# Side-chain recognition between a nanobody and a T9SS sorting domain protein

The target was a T9SS type A sorting domain-containing protein from Bacteroidota.

Target sequence: MKRLLLIVFIALFSTVSEAQTRPLPLTGAQSSIVRFYPNPATSVINFDFQKDYEKGYSIQIFNAILGRKMYEQANMPERMNVNLSEFSRGIYIYQLRDKSGRMVESGKFQVAK

Starting nanobody, numbered sequentially along its chain: QVQLQESGGGLVQPGGSLRLSCAASGFTSGIIISNWVRQAPGEGREWVSSIDLDFEWIYYADSVKGRFTIARDNVKNTLYLLMDSLKSDDTAVYYCARREFSDTGNLKATISWGQGTQVTVSS

Predicted complex (target, then binder):
């Protein structure tokens, strides 16, 4: 287990939300733009578009604790496989952006090695 | 912007227990990861535990596993650290931290820190 040092400067304004984000199911039965599996993942994770695929989507994946970007793919294919060999166990966040660069979806997954 | 304030620290004997609280004020949206981090005298910061907003993923550092419990009350917007079987090596300032990942727009991630609460384990 590695020690983590987190020093981040932040300038933000608050937004109001009463809705909590619910975890995605372990299966691919979802209403989101992509489904991802498996979750937890070990060696690979897949991102498959469920609806409204068009060219120009991009994805970024962050280590949720460190905030470090671990993966980035512009011009996603309709079905995409991400190799997790460089990912340690833990929680990861993906952020999906449309062709205009606007973030349209995010989600959480676990790497269990 | 969210503001975090820790409380519940103090002086305790080895083997004792404490409950730390971290009250959050302000409003936010997106994916939220709540954390406890500690800093012993003369040491760097050490990650202790993390929990997501929906309590689905809970993680502990090996040094505290089985002795500490992270919990969150979403109604009170309060994060807890229940510390049992305390040892002298647990002496540190304990900080809560909240990492927020935006679920829309152009922001990527932010982190907010509390001011810390002192825990001293001494006979």
């Amino acid at each position: 287990m590695k020690r983590l040092l987190l020093i981040v400067f932040i300038a933000l304004f608050s937004t109001v939300s009463e809705a909590q984000t619910r975890p995605l199911p372990l299966t691919g039965a979802q209403s989101s733009i992509v489904r991802f599996y498996p979750n937890p993942a070990t060696s690979v994770i897949n991102f498959d578009f469920q609806k409204d695929y068009e060219k120009g989507y991009s994805i970024q994946i962050f280590n949720a604790i460190l905030g470090r970007k671990m993966y980035e793919q512009a011009n996603m294919p309709e079905r995409m496989n991400v190799n997790l060999s460089e990912f340690s166990r833990g929680i990861y966040i993906y952020q999906l952006r449309d062709k205009s660069g606007r973030m349209v979806e995010s989600g959480k997954f676990q790497v269990a090695k | 912007q969210v503001q975090l304030q820790e409380s519940g620290g103090g002086l305790v004997q080895p083997g004792g227990s404490l409950r730390l609280s971290c009250a959050a004020s302000g409003f936010t949206s997106g994916i939220i990861i709540s954390n406890w981090v500690r800093q012993a005298p003369g040491e760097g910061r050490e990650w202790v535990s993390s929990i997501d907003l929906d309590f689905e993923w809970i993680y502990y550092a090996d040094s505290v596993k089985g002795r500490f419990t992270i919990a969150r009350d979403n109604v009170k917007n309060t994060l807890y650290l229940l510390m049992d079987s305390l040892k002298s090596d647990d002496t540190a300032v304990y900080y809560c931290a909240r990492r927020e990942f935006s679920d829309t727009g152009n922001l990527k991630a932010t982190i907010s820190w509390g001011q810390g609460t002192q825990v001293t384990v001494s006979s």

All structures and outcomes described here were computed rather than measured, and real binding may differ.

## The CDR2 loop

The first round made the replacement E56->I in the binder's CDR2. The starting design had no reliably predicted position on the target, so E56 had no assignable partners. The model expected binding to fall. The variant could not be placed reliably either, leaving no contacts to explain the result, and the starting design remained the template, the best design so far.

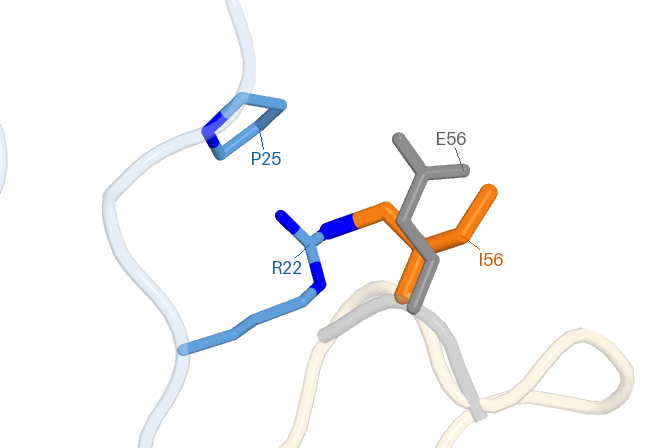
Binder E56->I near target R22 and P25, with the old binder laid onto the new pose, the old side chain gray, the new one orange and target residues blue. Here and below, any dashes link polar atoms that lie close in one sampled model; the text follows the consensus of the predictions, so the two can differ.

The next round tried F55->D at the neighboring binder position, whose contacts were likewise unknown. Carrying this replacement, the binder was predicted to attach far more firmly. It now took up a defined pose in which D55 formed a salt bridge with target K108. A carboxylate probably gave that lysine the charged partner that a phenyl ring could not supply. The variant became the template.

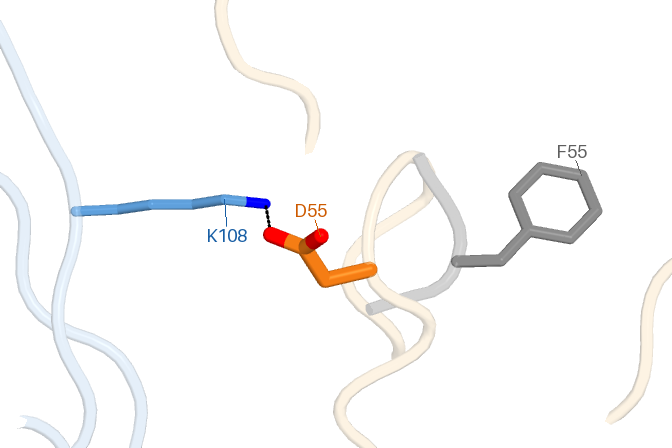
Binder F55->D beside target K108.

## CDR3 position 108 and CDR2 position 52

The binder's own K108, in CDR3, had no consistent contact with the target. Given K108->P, predicted binding rose, and the replacement was kept. In a shifted pose, P108 rested against target F62 and made a backbone hydrogen bond to target Q95. Binder I31 also gained contact with target S106, and binder N106 formed a backbone hydrogen bond to target R97. Removing a long, positive side chain may have let the loop settle near that arginine.

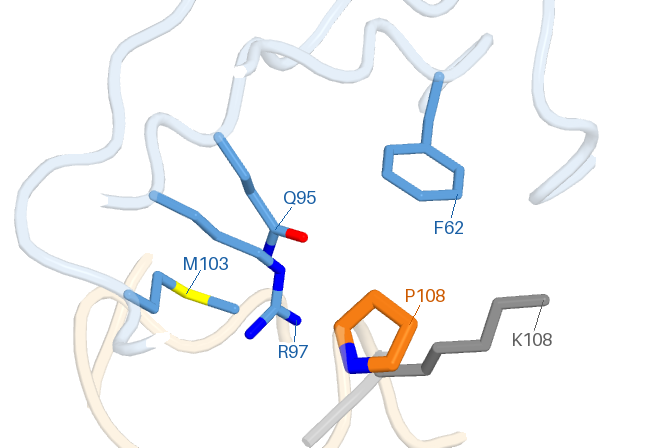
Binder K108->P with target F62, Q95, R97 and M103, the old binder superimposed on the new pose.

In CDR2, D52->N replaced an aspartate that lay against target K108 and formed a salt bridge with it. In the model, this change seemed to hurt badly, and the template was unchanged. No dependable pose remained. Because asparagine has nearly the shape of aspartate but no charge, the negative charge was probably what mattered.

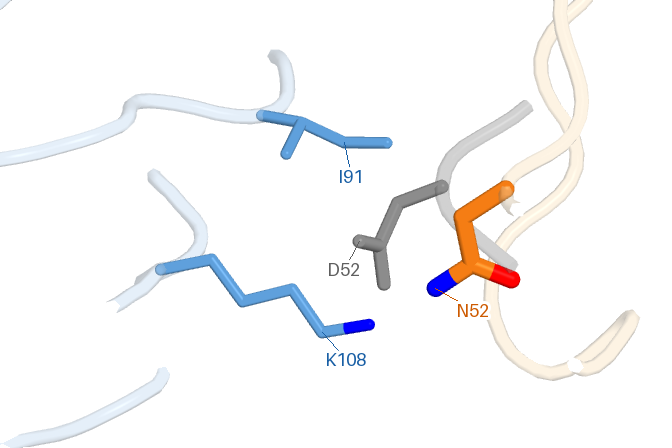
Binder D52->N beside target I91 and K108.

## Contacts with target R97 and K108

N106->G removed the side chain of the CDR3 residue that made a backbone hydrogen bond to target R97. According to the prediction, the variant bound about as well as the template, which was retained. The pose shifted, G106 only grazed target R97 and M103, and binder R99 came to rest on target L66. Either the lost bond contributed little or the new contact made up for it.

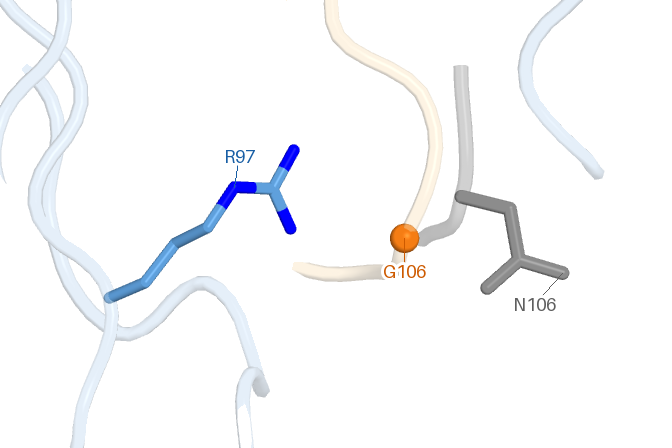
Binder N106->G near target R97, the old binder superimposed on the new pose.

D52->L put a hydrocarbon side chain in place of the binder aspartate paired with target K108. With leucine there, predicted affinity fell, so D52 stayed. L52 lay against target I91 and K108 without a salt bridge, and as the pose moved, binder I33 lost contact with target I91. Both neutral replacements thus pointed to a need for charge, although nonpolar packing may have made leucine less costly than asparagine.

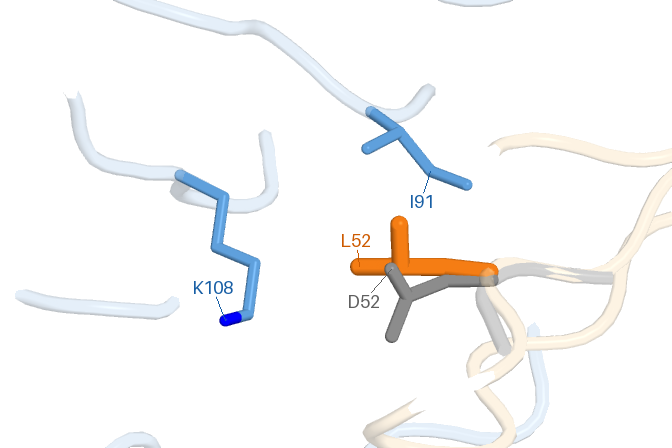
Binder D52->L with target I91 and K108, the old binder superimposed on the new pose.

## The nonpolar surface around target F62 and I65

Binder S50, in CDR2, sat against target I65. For S50->R, the model expected binding to fall steeply, and the variant was set aside. It could no longer be placed on the target with confidence. A long, charged arginine probably found neither room nor a compensating charge beside the isoleucine.

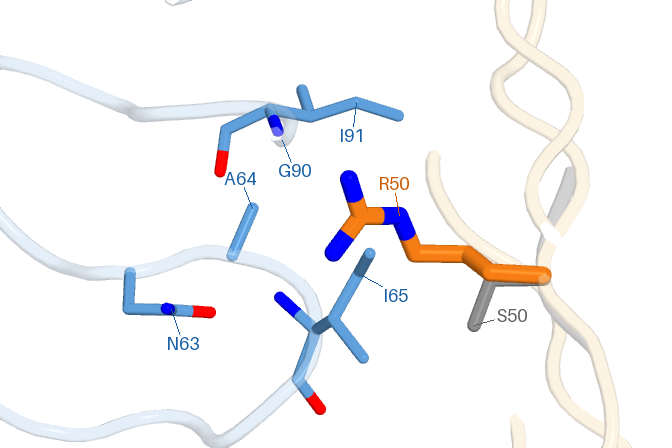
Binder S50->R with target N63, A64, I65, G90 and I91, the variant laid onto the template's pose.

F101->L altered a CDR3 residue whose ring lay across target F62, A64 and I93. Carrying leucine, the binder was predicted to attach far less firmly, and the template stood. The variant had no well-defined pose. Leucine is hydrophobic but smaller and not flat, so this patch appeared to need more than nonpolar character alone.

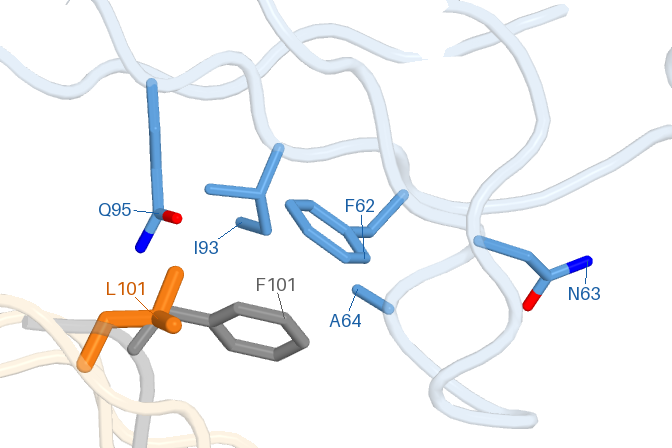
Binder F101->L with target F62, N63, A64, I93 and Q95, the variant laid onto the template's pose.

The following round made F101->W, exchanging the same ring over target F62, A64 and I93 for an indole. Computed binding rose, and W101 entered the template. With a shift in pose, tryptophan kept those partners, reached target G67 and hydrogen-bonded to the backbone of target A64. Its broader face and ring NH probably suited a nonpolar patch with an accessible backbone carbonyl.

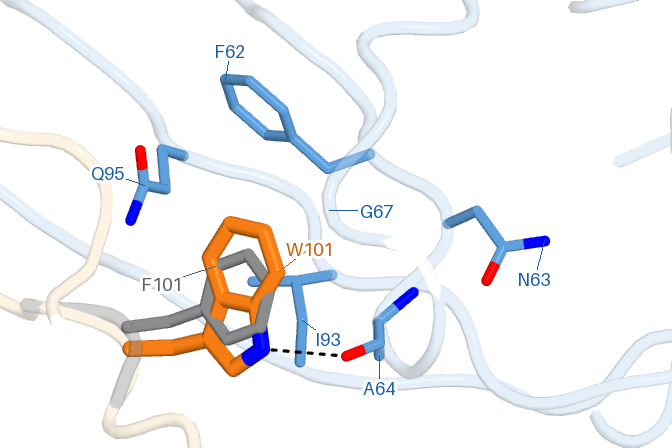
Binder F101->W among target F62, N63, A64, G67, I93 and Q95.

## CDR3 beside target M103

Binder G105 only brushed target R97 and M103. The G105->I change seemed to hurt in the prediction and was not kept. I105 did no more than skim target M103. The pose shifted, and binder S102 lost its backbone hydrogen bonds to target Q95 and S106 and its packing with M103, while binder N106 gained a hydrogen bond to target R97. A branched residue may have restricted the loop's shape while adding little contact of its own.

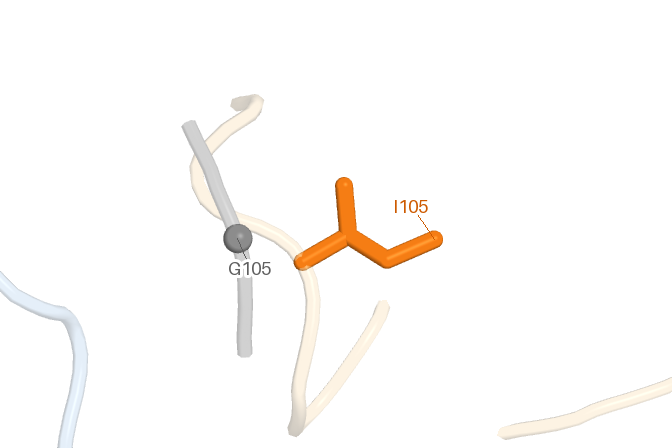
Binder G105->I, with no target residue close enough to be drawn.

S102->G changed the binder serine that leaned on target M103 and made backbone hydrogen bonds to target Q95 and S106. According to the prediction, this variant bound much like the template, so S102 stayed. In the shifted pose, G102 made only glancing contact with those residues, while binder N106 again gained a hydrogen bond to target R97. The serine's contacts therefore looked replaceable, which suggested that their loss alone did not explain the previous round.

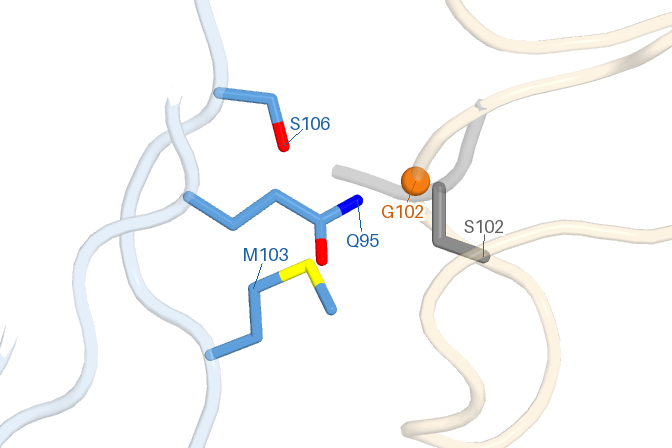
Binder S102->G with target Q95, M103 and S106, the old binder superimposed on the new pose.

## CDR1 and CDR3 along target F62 to I65

In CDR1, binder I33 nestled against target A64, I65 and I91. When I33->M was put into the binder, predicted affinity fell sharply, and isoleucine was retained. The model found no reliable pose for the variant. Methionine is also nonpolar, but its longer, more flexible chain probably fitted this spot less well than a compact, branched one.

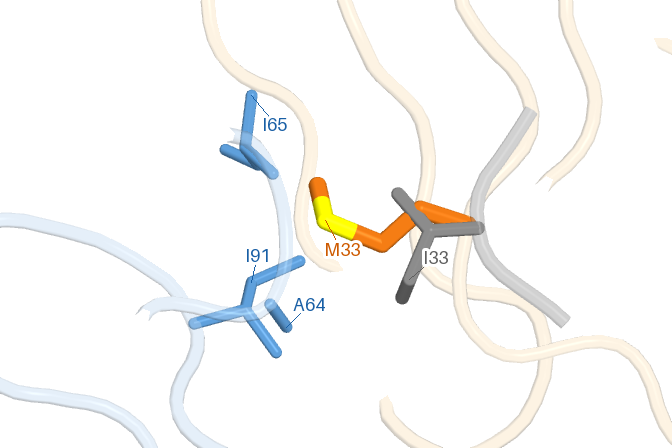
Binder I33->M with target A64, I65 and I91, the variant laid onto the template's pose.

P108->S replaced the CDR3 proline that touched target F62 and made a backbone hydrogen bond to target Q95. The model expected binding to hold about level, and the template kept proline. Serine preserved both interactions and added a hydrogen bond to Q95, with no evident benefit. The earlier gain at this position thus probably owed more to removing lysine than to the rigidity of proline.

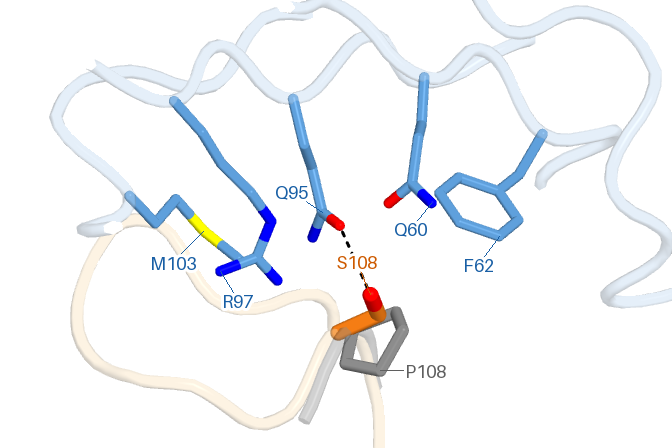
Binder P108->S among target Q60, F62, Q95, R97 and M103.

## Positions facing target I65 and S106

S50->G removed the binder side chain that met target I65. Carrying glycine, the binder was predicted to attach less firmly, and the replacement was dropped. The pose moved, and G50 had no lasting contact with the target. Small as it was, the serine apparently filled useful space.

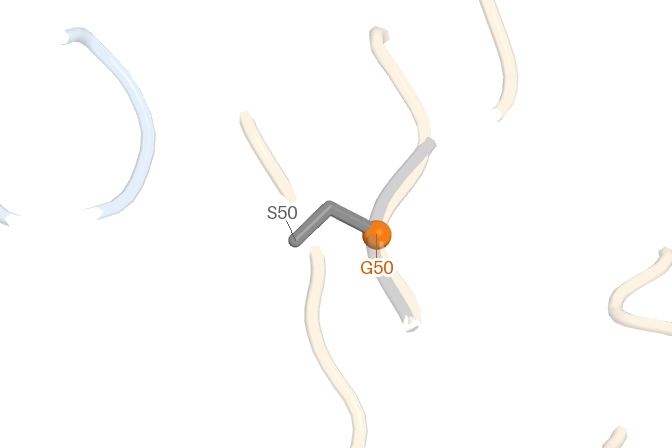
Binder S50->G, the old binder superimposed on the new pose, with no target residue close enough to be drawn.

Binder D103, in CDR3, lay in only faint contact with target M103, V104, E105 and S106. Given D103->T, predicted binding rose, and the variant became the template. The pose adjusted, and T103 packed against target S106. This closer fit may have helped, as may the removal of a negative charge near target E105, but the round did not separate these effects.

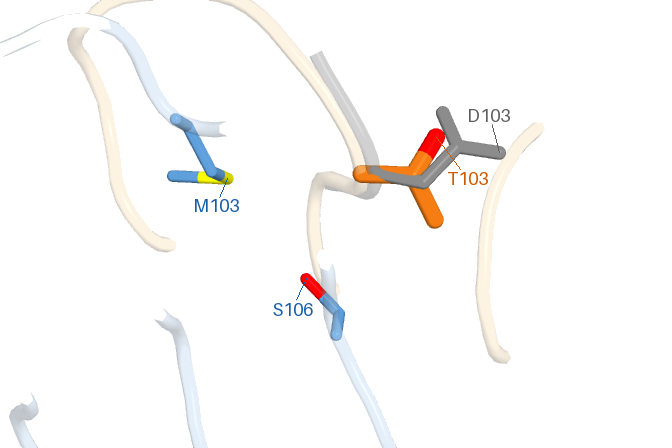
Binder D103->T with target M103 and S106, the old binder superimposed on the new pose.

S50->F placed an aromatic ring where the binder's serine touched target I65. In the model, the change seemed to hurt greatly, and serine stayed. F50 contacted both I65 and I91 of the target, but in a shifted pose, suggesting that its bulk displaced the binder from a better fit. Together with the arginine and glycine variants, it pointed to a space suited to a small side chain.

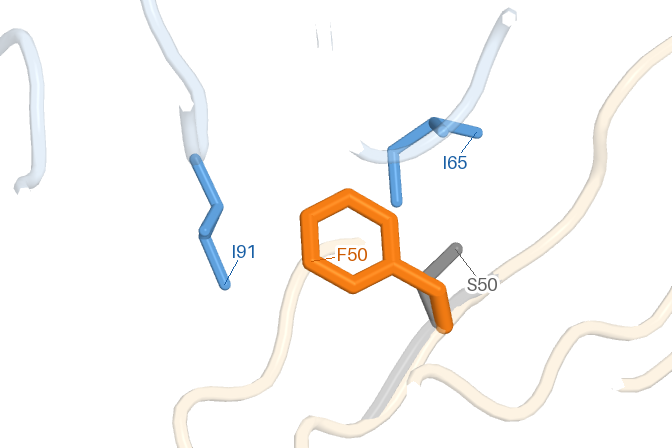
Binder S50->F with target I65 and I91, the old binder superimposed on the new pose.

S102->T added a methyl group to the binder residue that touched target M103 and made backbone hydrogen bonds to target Q95 and S106. According to the prediction, the variant bound worse than the template, and it was not adopted. The pose shifted, yet T102 kept the same interactions, so the contacts did not explain the loss. Since glycine had been tolerated, branching close to the backbone may have been the difficulty.

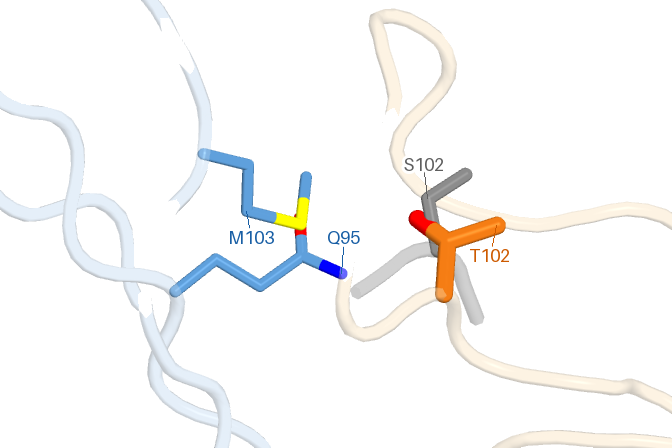
Binder S102->T beside target Q95 and M103.

## The interface as a whole

The best design carried F55->D, K108->P, F101->W and D103->T. It was predicted to bind far better than the starting design, and its interface was modelled with confidence.

Final sequence: QVQLQESGGGLVQPGGSLRLSCAASGFTSGIIISNWVRQAPGEGREWVSSIDLDDEWIYYADSVKGRFTIARDNVKNTLYLLMDSLKSDDTAVYYCARREWSTTGNLPATISWGQGTQVTVSS

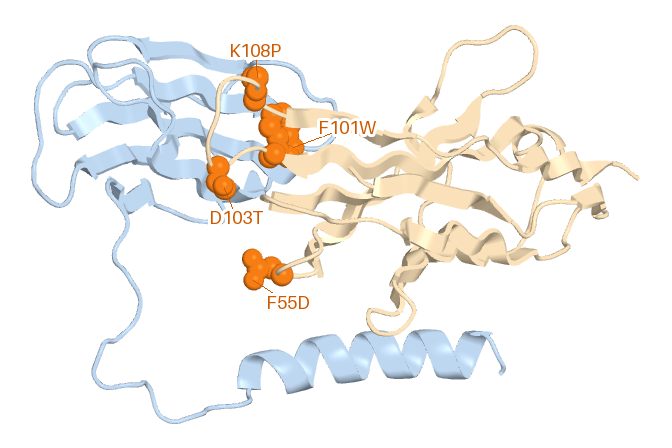
The whole final complex, with the target pale blue, the binder pale orange and the side chains that differ from the start shown as orange spheres.

The predictions favored a binder that covered the target's nonpolar surface with closely fitted side chains. Binder position 101 did best with a broad aromatic residue, tryptophan, over target F62, A64, G67 and I93. Position 33 favored isoleucine against target A64, I65 and I91, and position 50 a small serine against target I65. Binder I31, W47, W57 and Y59 extended the packing, and R99 hydrogen-bonded to the backbone of target L66, although none of these was varied.

Target K108 was best met by negative charge, supplied by aspartates at binder positions 52 and 55. In the binder's CDR3, the predictions preferred compact, uncharged residues: proline or serine at 108, threonine at 103, serine or glycine at 102, and glycine at 105.

The changes to avoid, on these predictions, were neutralizing binder position 52, making 50 bulky or stripping its side chain, substituting leucine at 101 or methionine at 33, and placing a branched residue at 56, 102 or 105. Added contacts alone did not ensure better predicted binding, which appeared to depend on matching size, shape and charge at each site.